Client: My target is a cytosolic protein from Klebsiella, with this sequence: MGPVGITRKWDSFRLSDGRKNIVKIEFNDQGSVSVITVTSTVFEFRRHNRAIDVALFLTPEITSQSSGFFIMKTILSGKTHHALRAYKHLIREAKQ

My starting design is an 84-residue minibinder: NEEEEEIEREMLEEIRIVIEQVASFYRNGNFDPDEDLGALRYIYRVARRRSPELAERARRLLEEAADRVDDPRFRRIVREVLEN

Here is the predicted structure of the unmutated complex.
Amino acid sequence: MGPVGITRKWDSFRLSDGRKNIVKIEFNDQGSVSVITVTSTVFEFRRHNRAIDVALFLTPEITSQSSGFFIMKTILSGKTHHALRAYKHLIREAKQ
Amino acid sequence: NEEEEEIEREMLEEIRIVIEQVASFYRNGNFDPDEDLGALRYIYRVARRRSPELAERARRLLEEAADRVDDPRFRRIVREVLEN
Repeated sequence: MGPVGITRKWDSFRLSDGRKNIVKIEFNDQGSVSVITVTSTVFEFRRHNRAIDVALFLTPEITSQSSGFFIMKTILSGKTHHALRAYKHLIREAKQ
Repeated sequence: NEEEEEIEREMLEEIRIVIEQVASFYRNGNFDPDEDLGALRYIYRVARRRSPELAERARRLLEEAADRVDDPRFRRIVREVLEN
């Protein structure tokens, strides 16, 4: 939740194995619209793509664009309320 | 053609970043043979499938990283990547 879980215009979650970041999920609150950036290395592309697919399925109001050849970046955007829901889904799926 | 050259330039920039990350992990004692060796193999394999010129540039980046790390075990890792 934005006011409770995100008290500033930016937030982030990192899944790591203690010494490396596996997946990074950043939330940028831009007001009525918000942007989520998911960044992963090539080895986590299956985890990356699954998390994106699930989040888009559960929050169909959000759009996404992916890019990169070896450093995968997916940008999700939409109305802030929907983006907050997508952010929580992304974090949950990235942990799996 | 300009579009193909731009794509290969972007690919090479990302290849450079991955190599530098793996070299840094190695220097810091954080190298994981399953993940990091696999990353180097994958980027080089993709470069070879893409073009001979991209593959040559990726090879040079790998060799430069081996020189900077200056560790015989890391040189052996790079050699194995280049041979597969």

How does it sit on the target?

Consultant: Everything I say about structures and binding comes from computational prediction, not measurement. The binder's first helix lays I7, M11, I15, I17 and V18 against the target's loop residues F69 and F70 and strand residue I71, while binder E14 hydrogen-bonds to that stretch of backbone. From the second helix, Y42, I43 and V46 also meet target F70, and E35 and A39 meet target F43. Binder F25, N30 and D36 contact a basic target loop carrying R19 and K20.

Client: How does V18→P, in the binder's first helix, change affinity?

Consultant: It is predicted to lower it. Valine rests against target I71, but with proline the binder has no reliable placement. Proline lacks the backbone NH that a helix needs for hydrogen bonding, so it may distort this one. The starting sequence remains the working design.

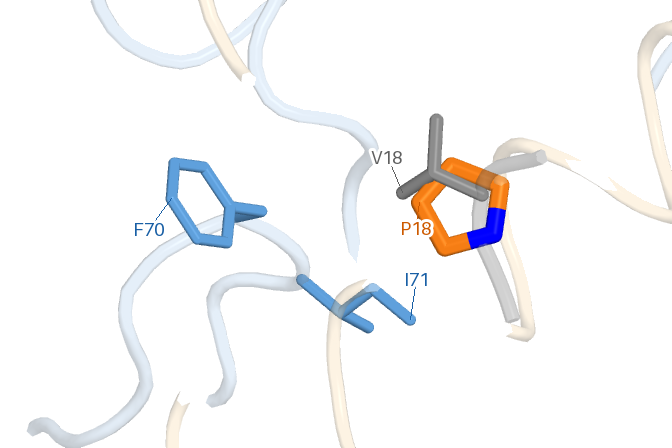
V18→P overlaid on the earlier pose near target F70 and I71, with the old side chain gray, the new one orange and target residues blue. Dashes in these pictures mark polar contacts in a single prediction; some don't hold up in repeat predictions, and the text doesn't count them.

Client: Is binding lower or higher after E14→A in the same helix?

Consultant: Much lower, by prediction. Glutamate lies along target G68 through I71 and hydrogen-bonds to the backbone of F69, F70 and I71. Alanine's side chain cannot make those bonds, which may be why no convincing complex emerges.

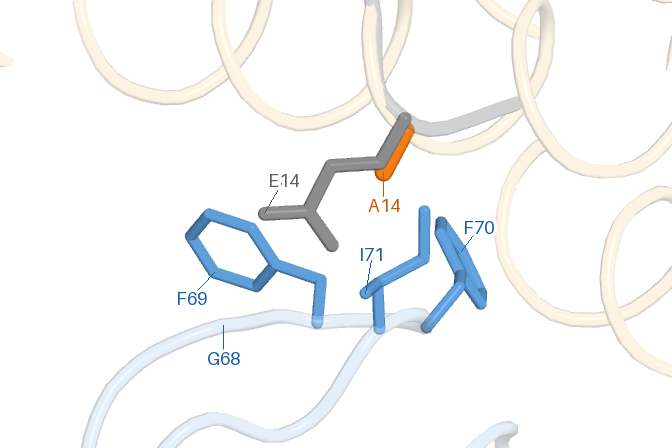
E14→A overlaid on the earlier pose, with target G68 through I71.

Client: Would you expect F25→H, further along that helix, to help the binder engage?

Consultant: No, predicted engagement is about the same. Phenylalanine leans on target K20, whereas histidine lies against target R19 and hydrogen-bonds to it. One ring seems able to stand in for the other, and the working design keeps F25.

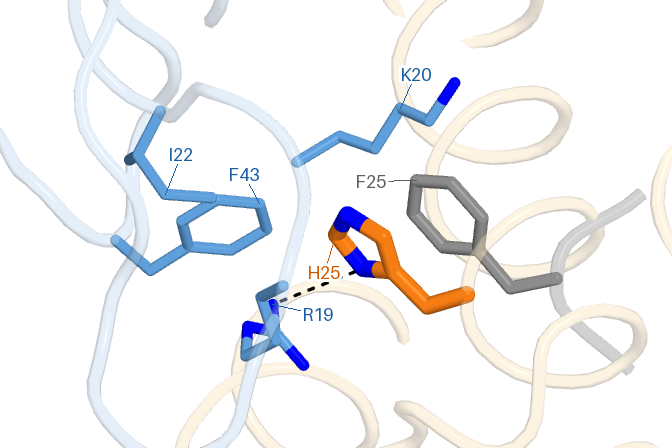
F25→H with target R19, K20, I22 and F43.

Client: Does G38→L, in the second helix, make this a weaker binder?

Consultant: No, it is predicted to make a stronger one. Glycine only grazes target F43, and leucine has no consistent target contact, so direct contacts don't explain the gain. Elsewhere, binder V18 now meets target V42, and binder D32 meets target R19. Leucine favors helices far more than glycine does and may steady the fold. L38 joins the working design.

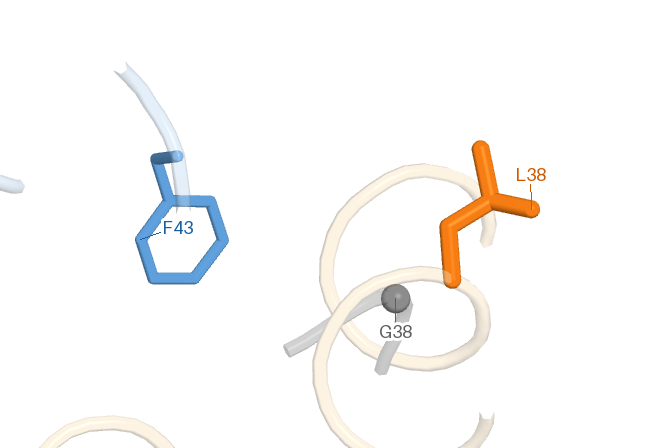
G38→L with target F43.

Client: Is the binder substitution Y42→I likely to hurt the interaction?

Consultant: Yes, the predicted harm is large. In the working design, this second-helix tyrosine covers target V42, F45 and F70, while the variant cannot be placed with confidence. A smaller, branched side chain probably cannot span that hydrophobic surface.

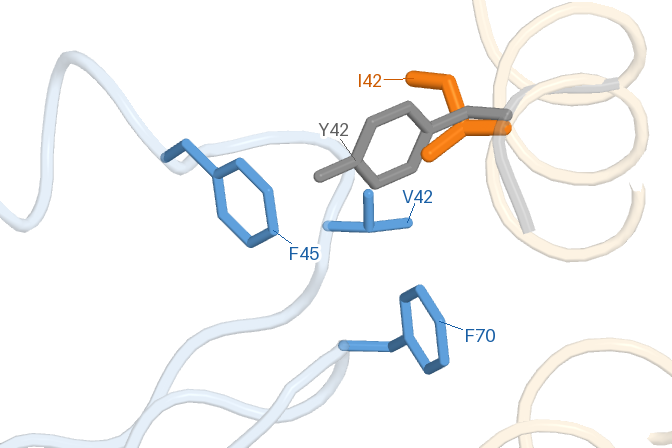
Y42→I overlaid on the earlier pose, with target V42, F45 and F70.

Client: What does F31→R, in the loop between those helices, do to affinity?

Consultant: It lowers the expected affinity. Phenylalanine only brushes target R19, and arginine finds no lasting partner. Binder F25 loses its contact with R19, binder N30 its backbone hydrogen bond to it, and binder V18 its contact with target V42. The substitution may unsettle the loop, or add unwelcome positive charge near a basic patch.

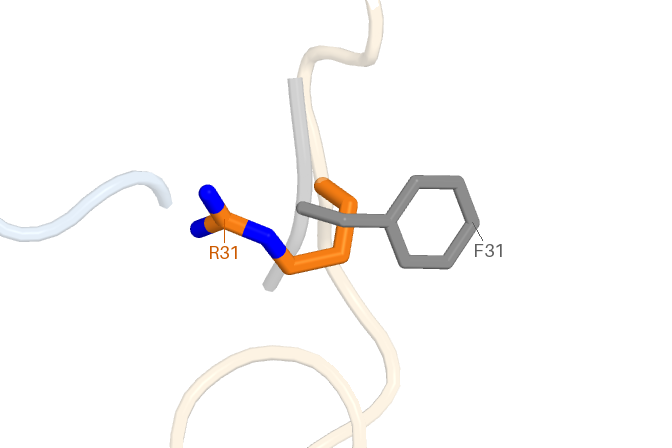
F31→R with the old binder overlaid on the new pose and no target residue close enough to draw.

Client: Does binding go down or up with N30→D in that loop?

Consultant: Neither; it is computed to be essentially the same. Asparagine hydrogen-bonds to the backbone of target G18, lies against target R19 and bonds to R19 through its own backbone. Aspartate keeps only the packing, and binder V18 leaves target V42. A negative charge near arginine may offset those losses. N30 stays.

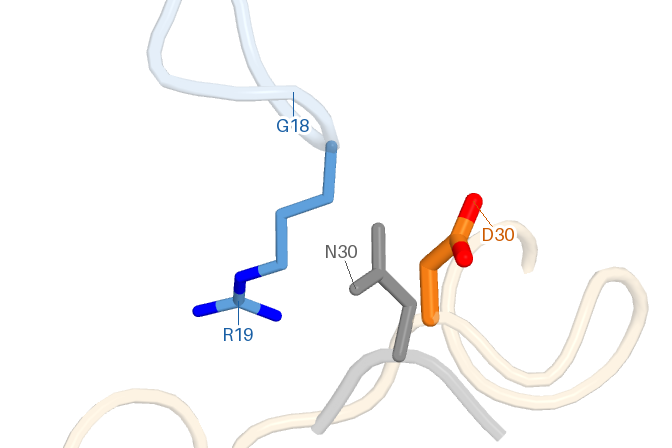
N30→D with target G18 and R19.

Client: Should F25→S help the binder engage?

Consultant: No, it is expected to hinder engagement. In the working design the ring rests on target R19 and K20, whereas serine scarcely reaches K20. Binder V18 shifts from target V42 to I71, and binder D36 and L38 gain contacts with target K20 and F43, respectively. However, target R19 loses its hydrogen bond with binder N30 and its salt bridge with binder E35. Serine seems too small to replace the ring.

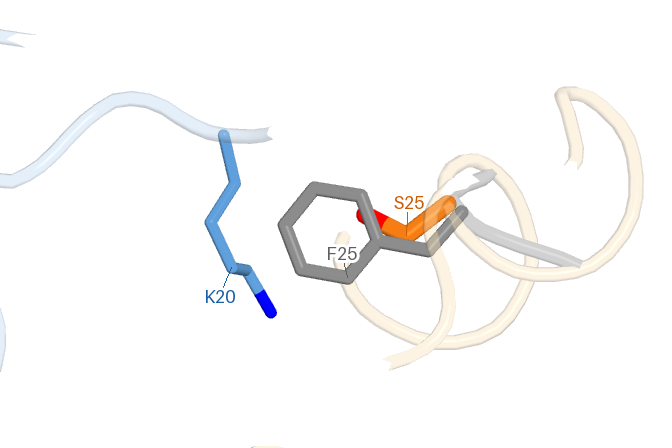
F25→S near target K20, with the old binder overlaid on the new pose.

Client: Does E35→L, in the second helix, weaken the binder?

Consultant: Yes, modelled binding is weaker. Glutamate forms salt bridges with target R19 and K20. Leucine exchanges them for contact with target F43, and binder V18 loses target V42. The hydrophobic contact apparently does not repay the lost charge pairing.

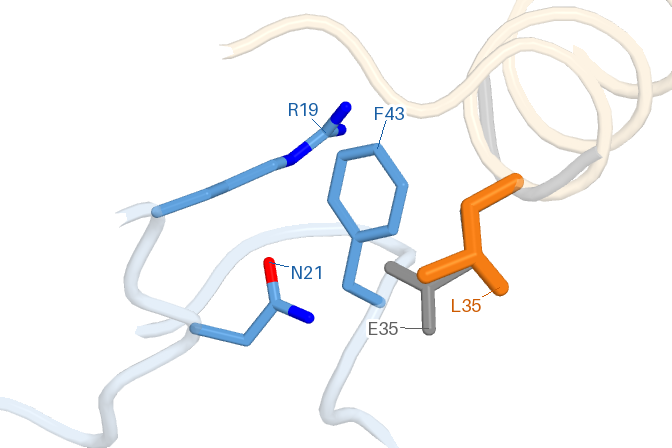
E35→L near target R19, N21 and F43, with the old binder overlaid on the new pose.

Client: Is E14→D likely to harm the interaction?

Consultant: Yes, severely, according to the prediction. Aspartate still hydrogen-bonds to the backbone of target F69, F70 and I71, but it no longer packs against G68 or F69, although binder E10 picks up F69. The charge is unchanged, so I infer that glutamate's extra carbon lets it make those bonds with a better fit.

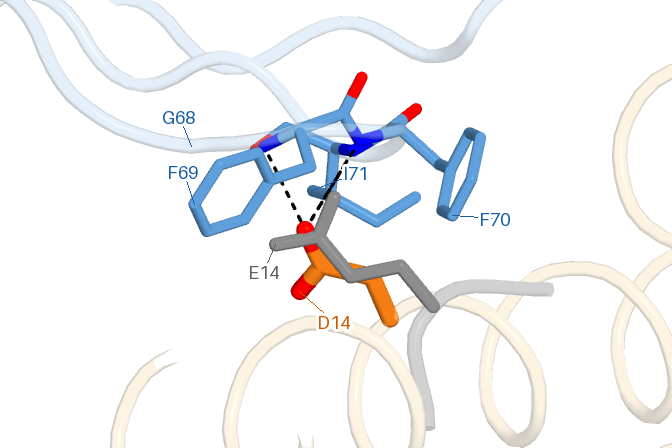
E14→D with target G68 through I71.

Client: How does Q21→L, in the first helix, affect affinity?

Consultant: It raises predicted affinity greatly. Glutamine only skims target K20, T41 and F43, while leucine settles against F43. A nonpolar side chain probably suits that aromatic ring better than an amide that prefers water. The working design now carries L21 along with L38.

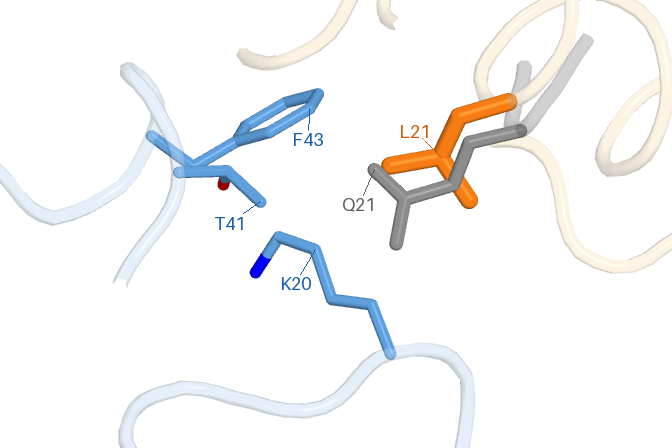
Q21→L with target K20, T41 and F43.

Client: Is binding lower or higher after E10→V, earlier in that helix?

Consultant: Neither; the prediction is about the same. Glutamate and valine both lie against target F69, so a more hydrophobic side chain seems to add little here. The working design keeps E10.

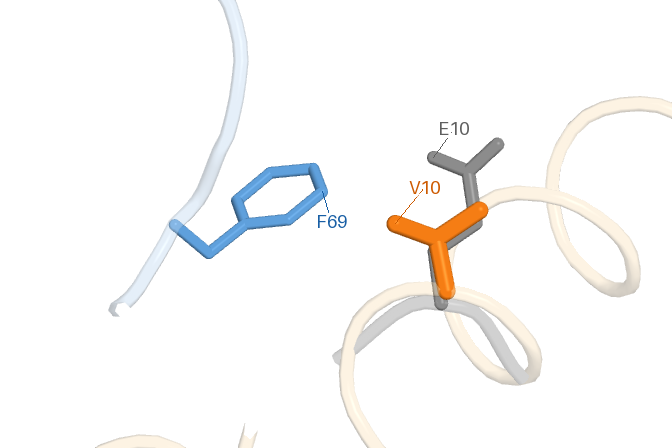
E10→V with target F69.

Client: Would you expect D32→E, in the binder's loop, to aid engagement?

Consultant: No, it is predicted to hinder it. Aspartate hardly touches target R19, and the longer glutamate does rest against it, but binder F25 loses target K20. Binder E35 also moves away from the like-charged target E44, which ought to help, so the contacts give no clean explanation.

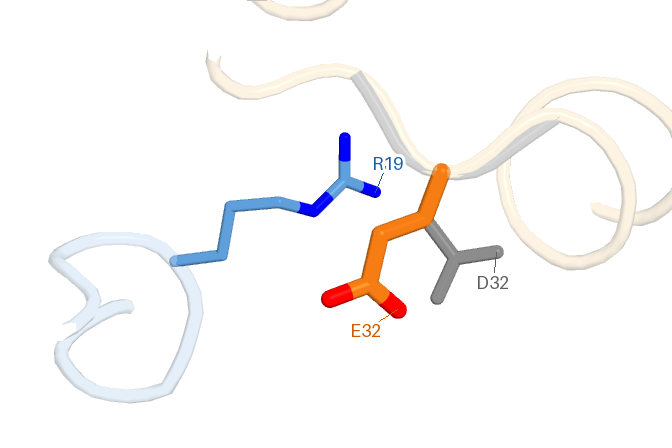
D32→E near target R19, with the old binder overlaid on the new pose.

Client: Does E10→R make the binder weaker?

Consultant: No, computed binding is essentially unchanged. Glutamate's packing against target F69 dwindles to a glancing touch with arginine. Since valine and a charge reversal are both tolerated, this position probably contributes little. E10 stays.

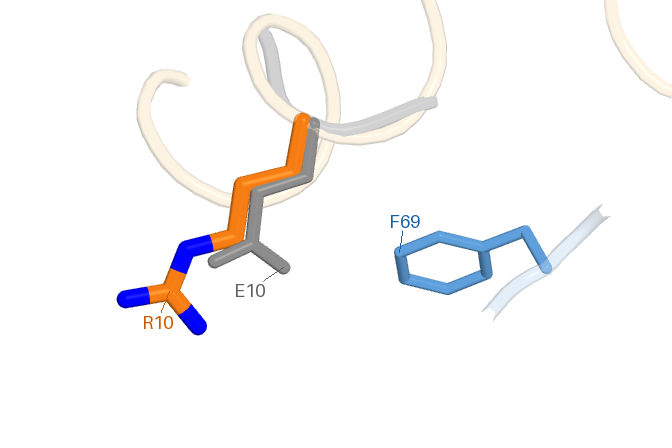
E10→R with target F69.

Client: Is F25→R likely to hurt the interaction?

Consultant: Yes, a large loss is predicted. Phenylalanine now contacts target R19, K20 and F43, and arginine retains only F43. Binder L21 also comes off target F43, and binder N30 stops packing against target R19. A long, positive side chain is probably a poor replacement for a ring beside that basic loop.

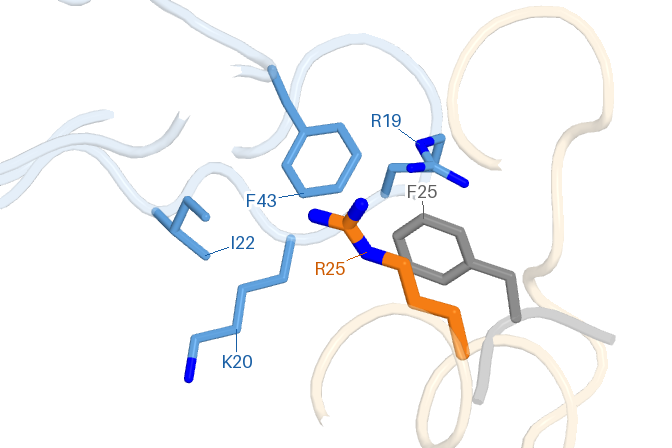
F25→R with target R19, K20, I22 and F43.

Client: How does E14→M change affinity?

Consultant: Predicted affinity drops sharply. Glutamate's hold on target G68 through I71 gives way to a complex with no dependable arrangement. Methionine has comparable length but no oxygens to accept hydrogen bonds from the backbone, which suggests that filling the space is insufficient.

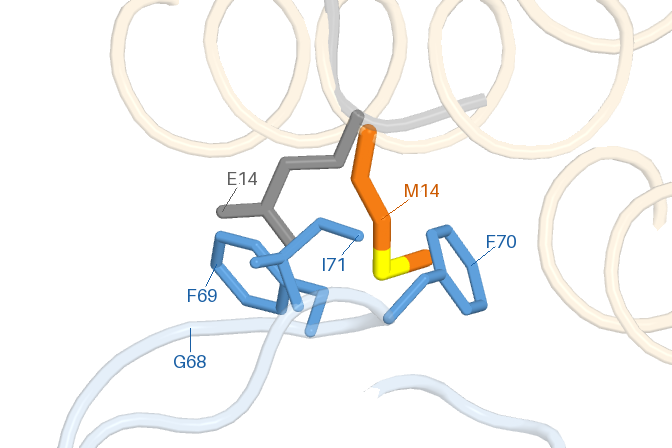
E14→M overlaid on the earlier pose, with target G68 through I71.

Client: Does binding end up lower or higher with L21→E?

Consultant: Lower, as modelled. Leucine sits against target F43, while glutamate makes only faint contact with target K20, T41 and F43, much as the original glutamine does. This supports a preference for a nonpolar side chain here, even with a lysine nearby.

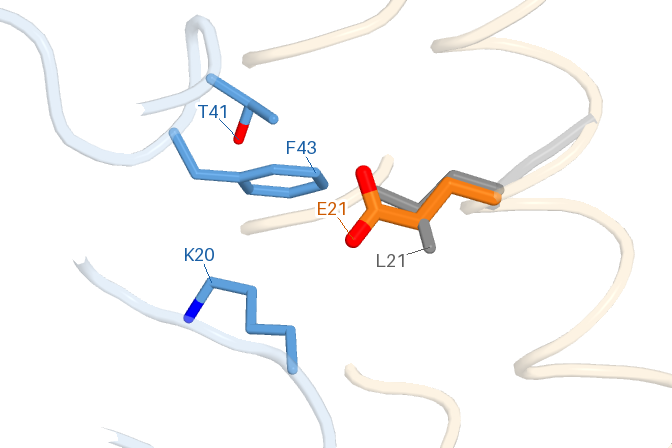
L21→E with target K20, T41 and F43.

Client: Would F25→D help the binder engage?

Consultant: No, it is expected to hinder engagement badly. Aspartate forms salt bridges with target R14 and K20, but gives up the ring's contacts with target R19 and F43. Binder N30 loses target R19 too, and new contacts, such as binder E20 on target W10, suggest a shifted pose. Complementary charge apparently cannot replace the ring's packing.

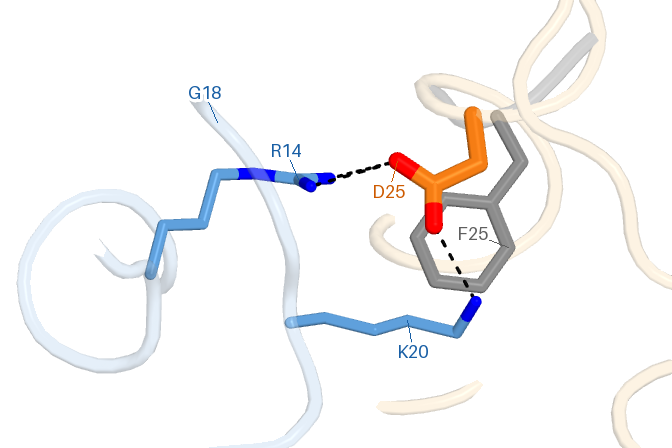
F25→D near target R14, G18 and K20, with the old binder overlaid on the new pose.

Client: Does E14→Q give a weaker binder?

Consultant: Yes, far weaker in the prediction. Glutamine keeps the hydrogen bonds to the backbone of target F69, F70 and I71 but loses contact with G68. Further away, binder F25 stops packing against target K20, and binder N30 against target R19. The local change looks small for such a loss, but a neutral amide may accept those bonds less strongly. Taken with alanine, aspartate and methionine, this suggests that both length and charge matter.

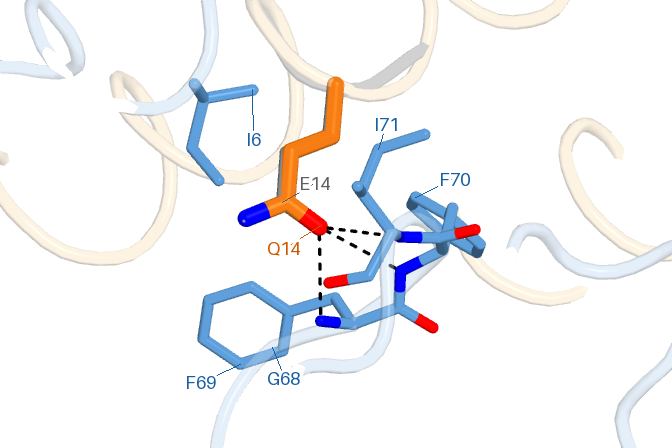
E14→Q near target I6 and G68 through I71, with the old binder overlaid on the new pose.

Client: Which design comes out best overall?

Consultant: The one carrying G38→L and Q21→L. It is predicted to bind far better than the start, and its interface is modelled with confidence. Its sequence is: NEEEEEIEREMLEEIRIVIELVASFYRNGNFDPDEDLLALRYIYRVARRRSPELAERARRLLEEAADRVDDPRFRRIVREVLEN

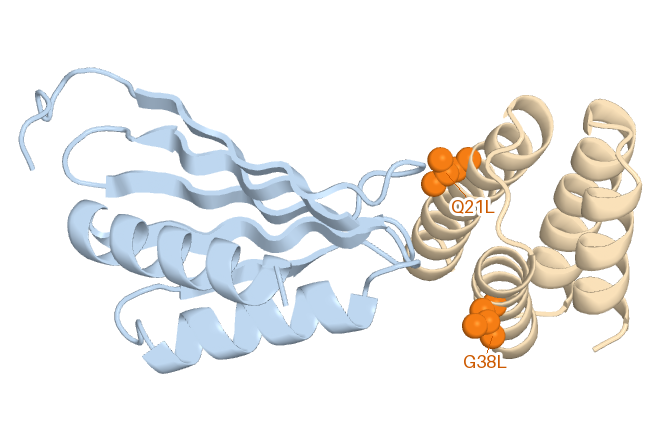
The whole final complex, with the target pale blue, the binder pale orange and the substituted side chains L21 and L38 as orange spheres.

Client: What does this target want from a binder?

Consultant: The predictions favor glutamate at binder position 14, bonded to the target backbone from F69 to I71, and a broad side chain like tyrosine at binder 42, over target V42 and F70. Binder I7, M11, I15, I17, I43 and V46 supply the surrounding hydrophobic contacts, though no variant tests them.

Around target F43, R19 and K20, they favor a nonpolar leucine at binder 21, a ring at 25 and an acidic side chain at 35. Phenylalanine serves at 25, and histidine does about as well in the starting design. Leucine is preferred to glycine at binder 38, perhaps for helix stability. Binder position 10 is permissive, and 30 accepts aspartate.

They argue against replacing the binder's E14, even with a close relative, and against proline at 18, glutamate at 21, or serine, arginine or aspartate at 25. The binder's loop fares better keeping F31 and D32, although neither makes much contact. A new contact or salt bridge can accompany weaker predicted binding, so weigh each against what the rest of the interface gives up.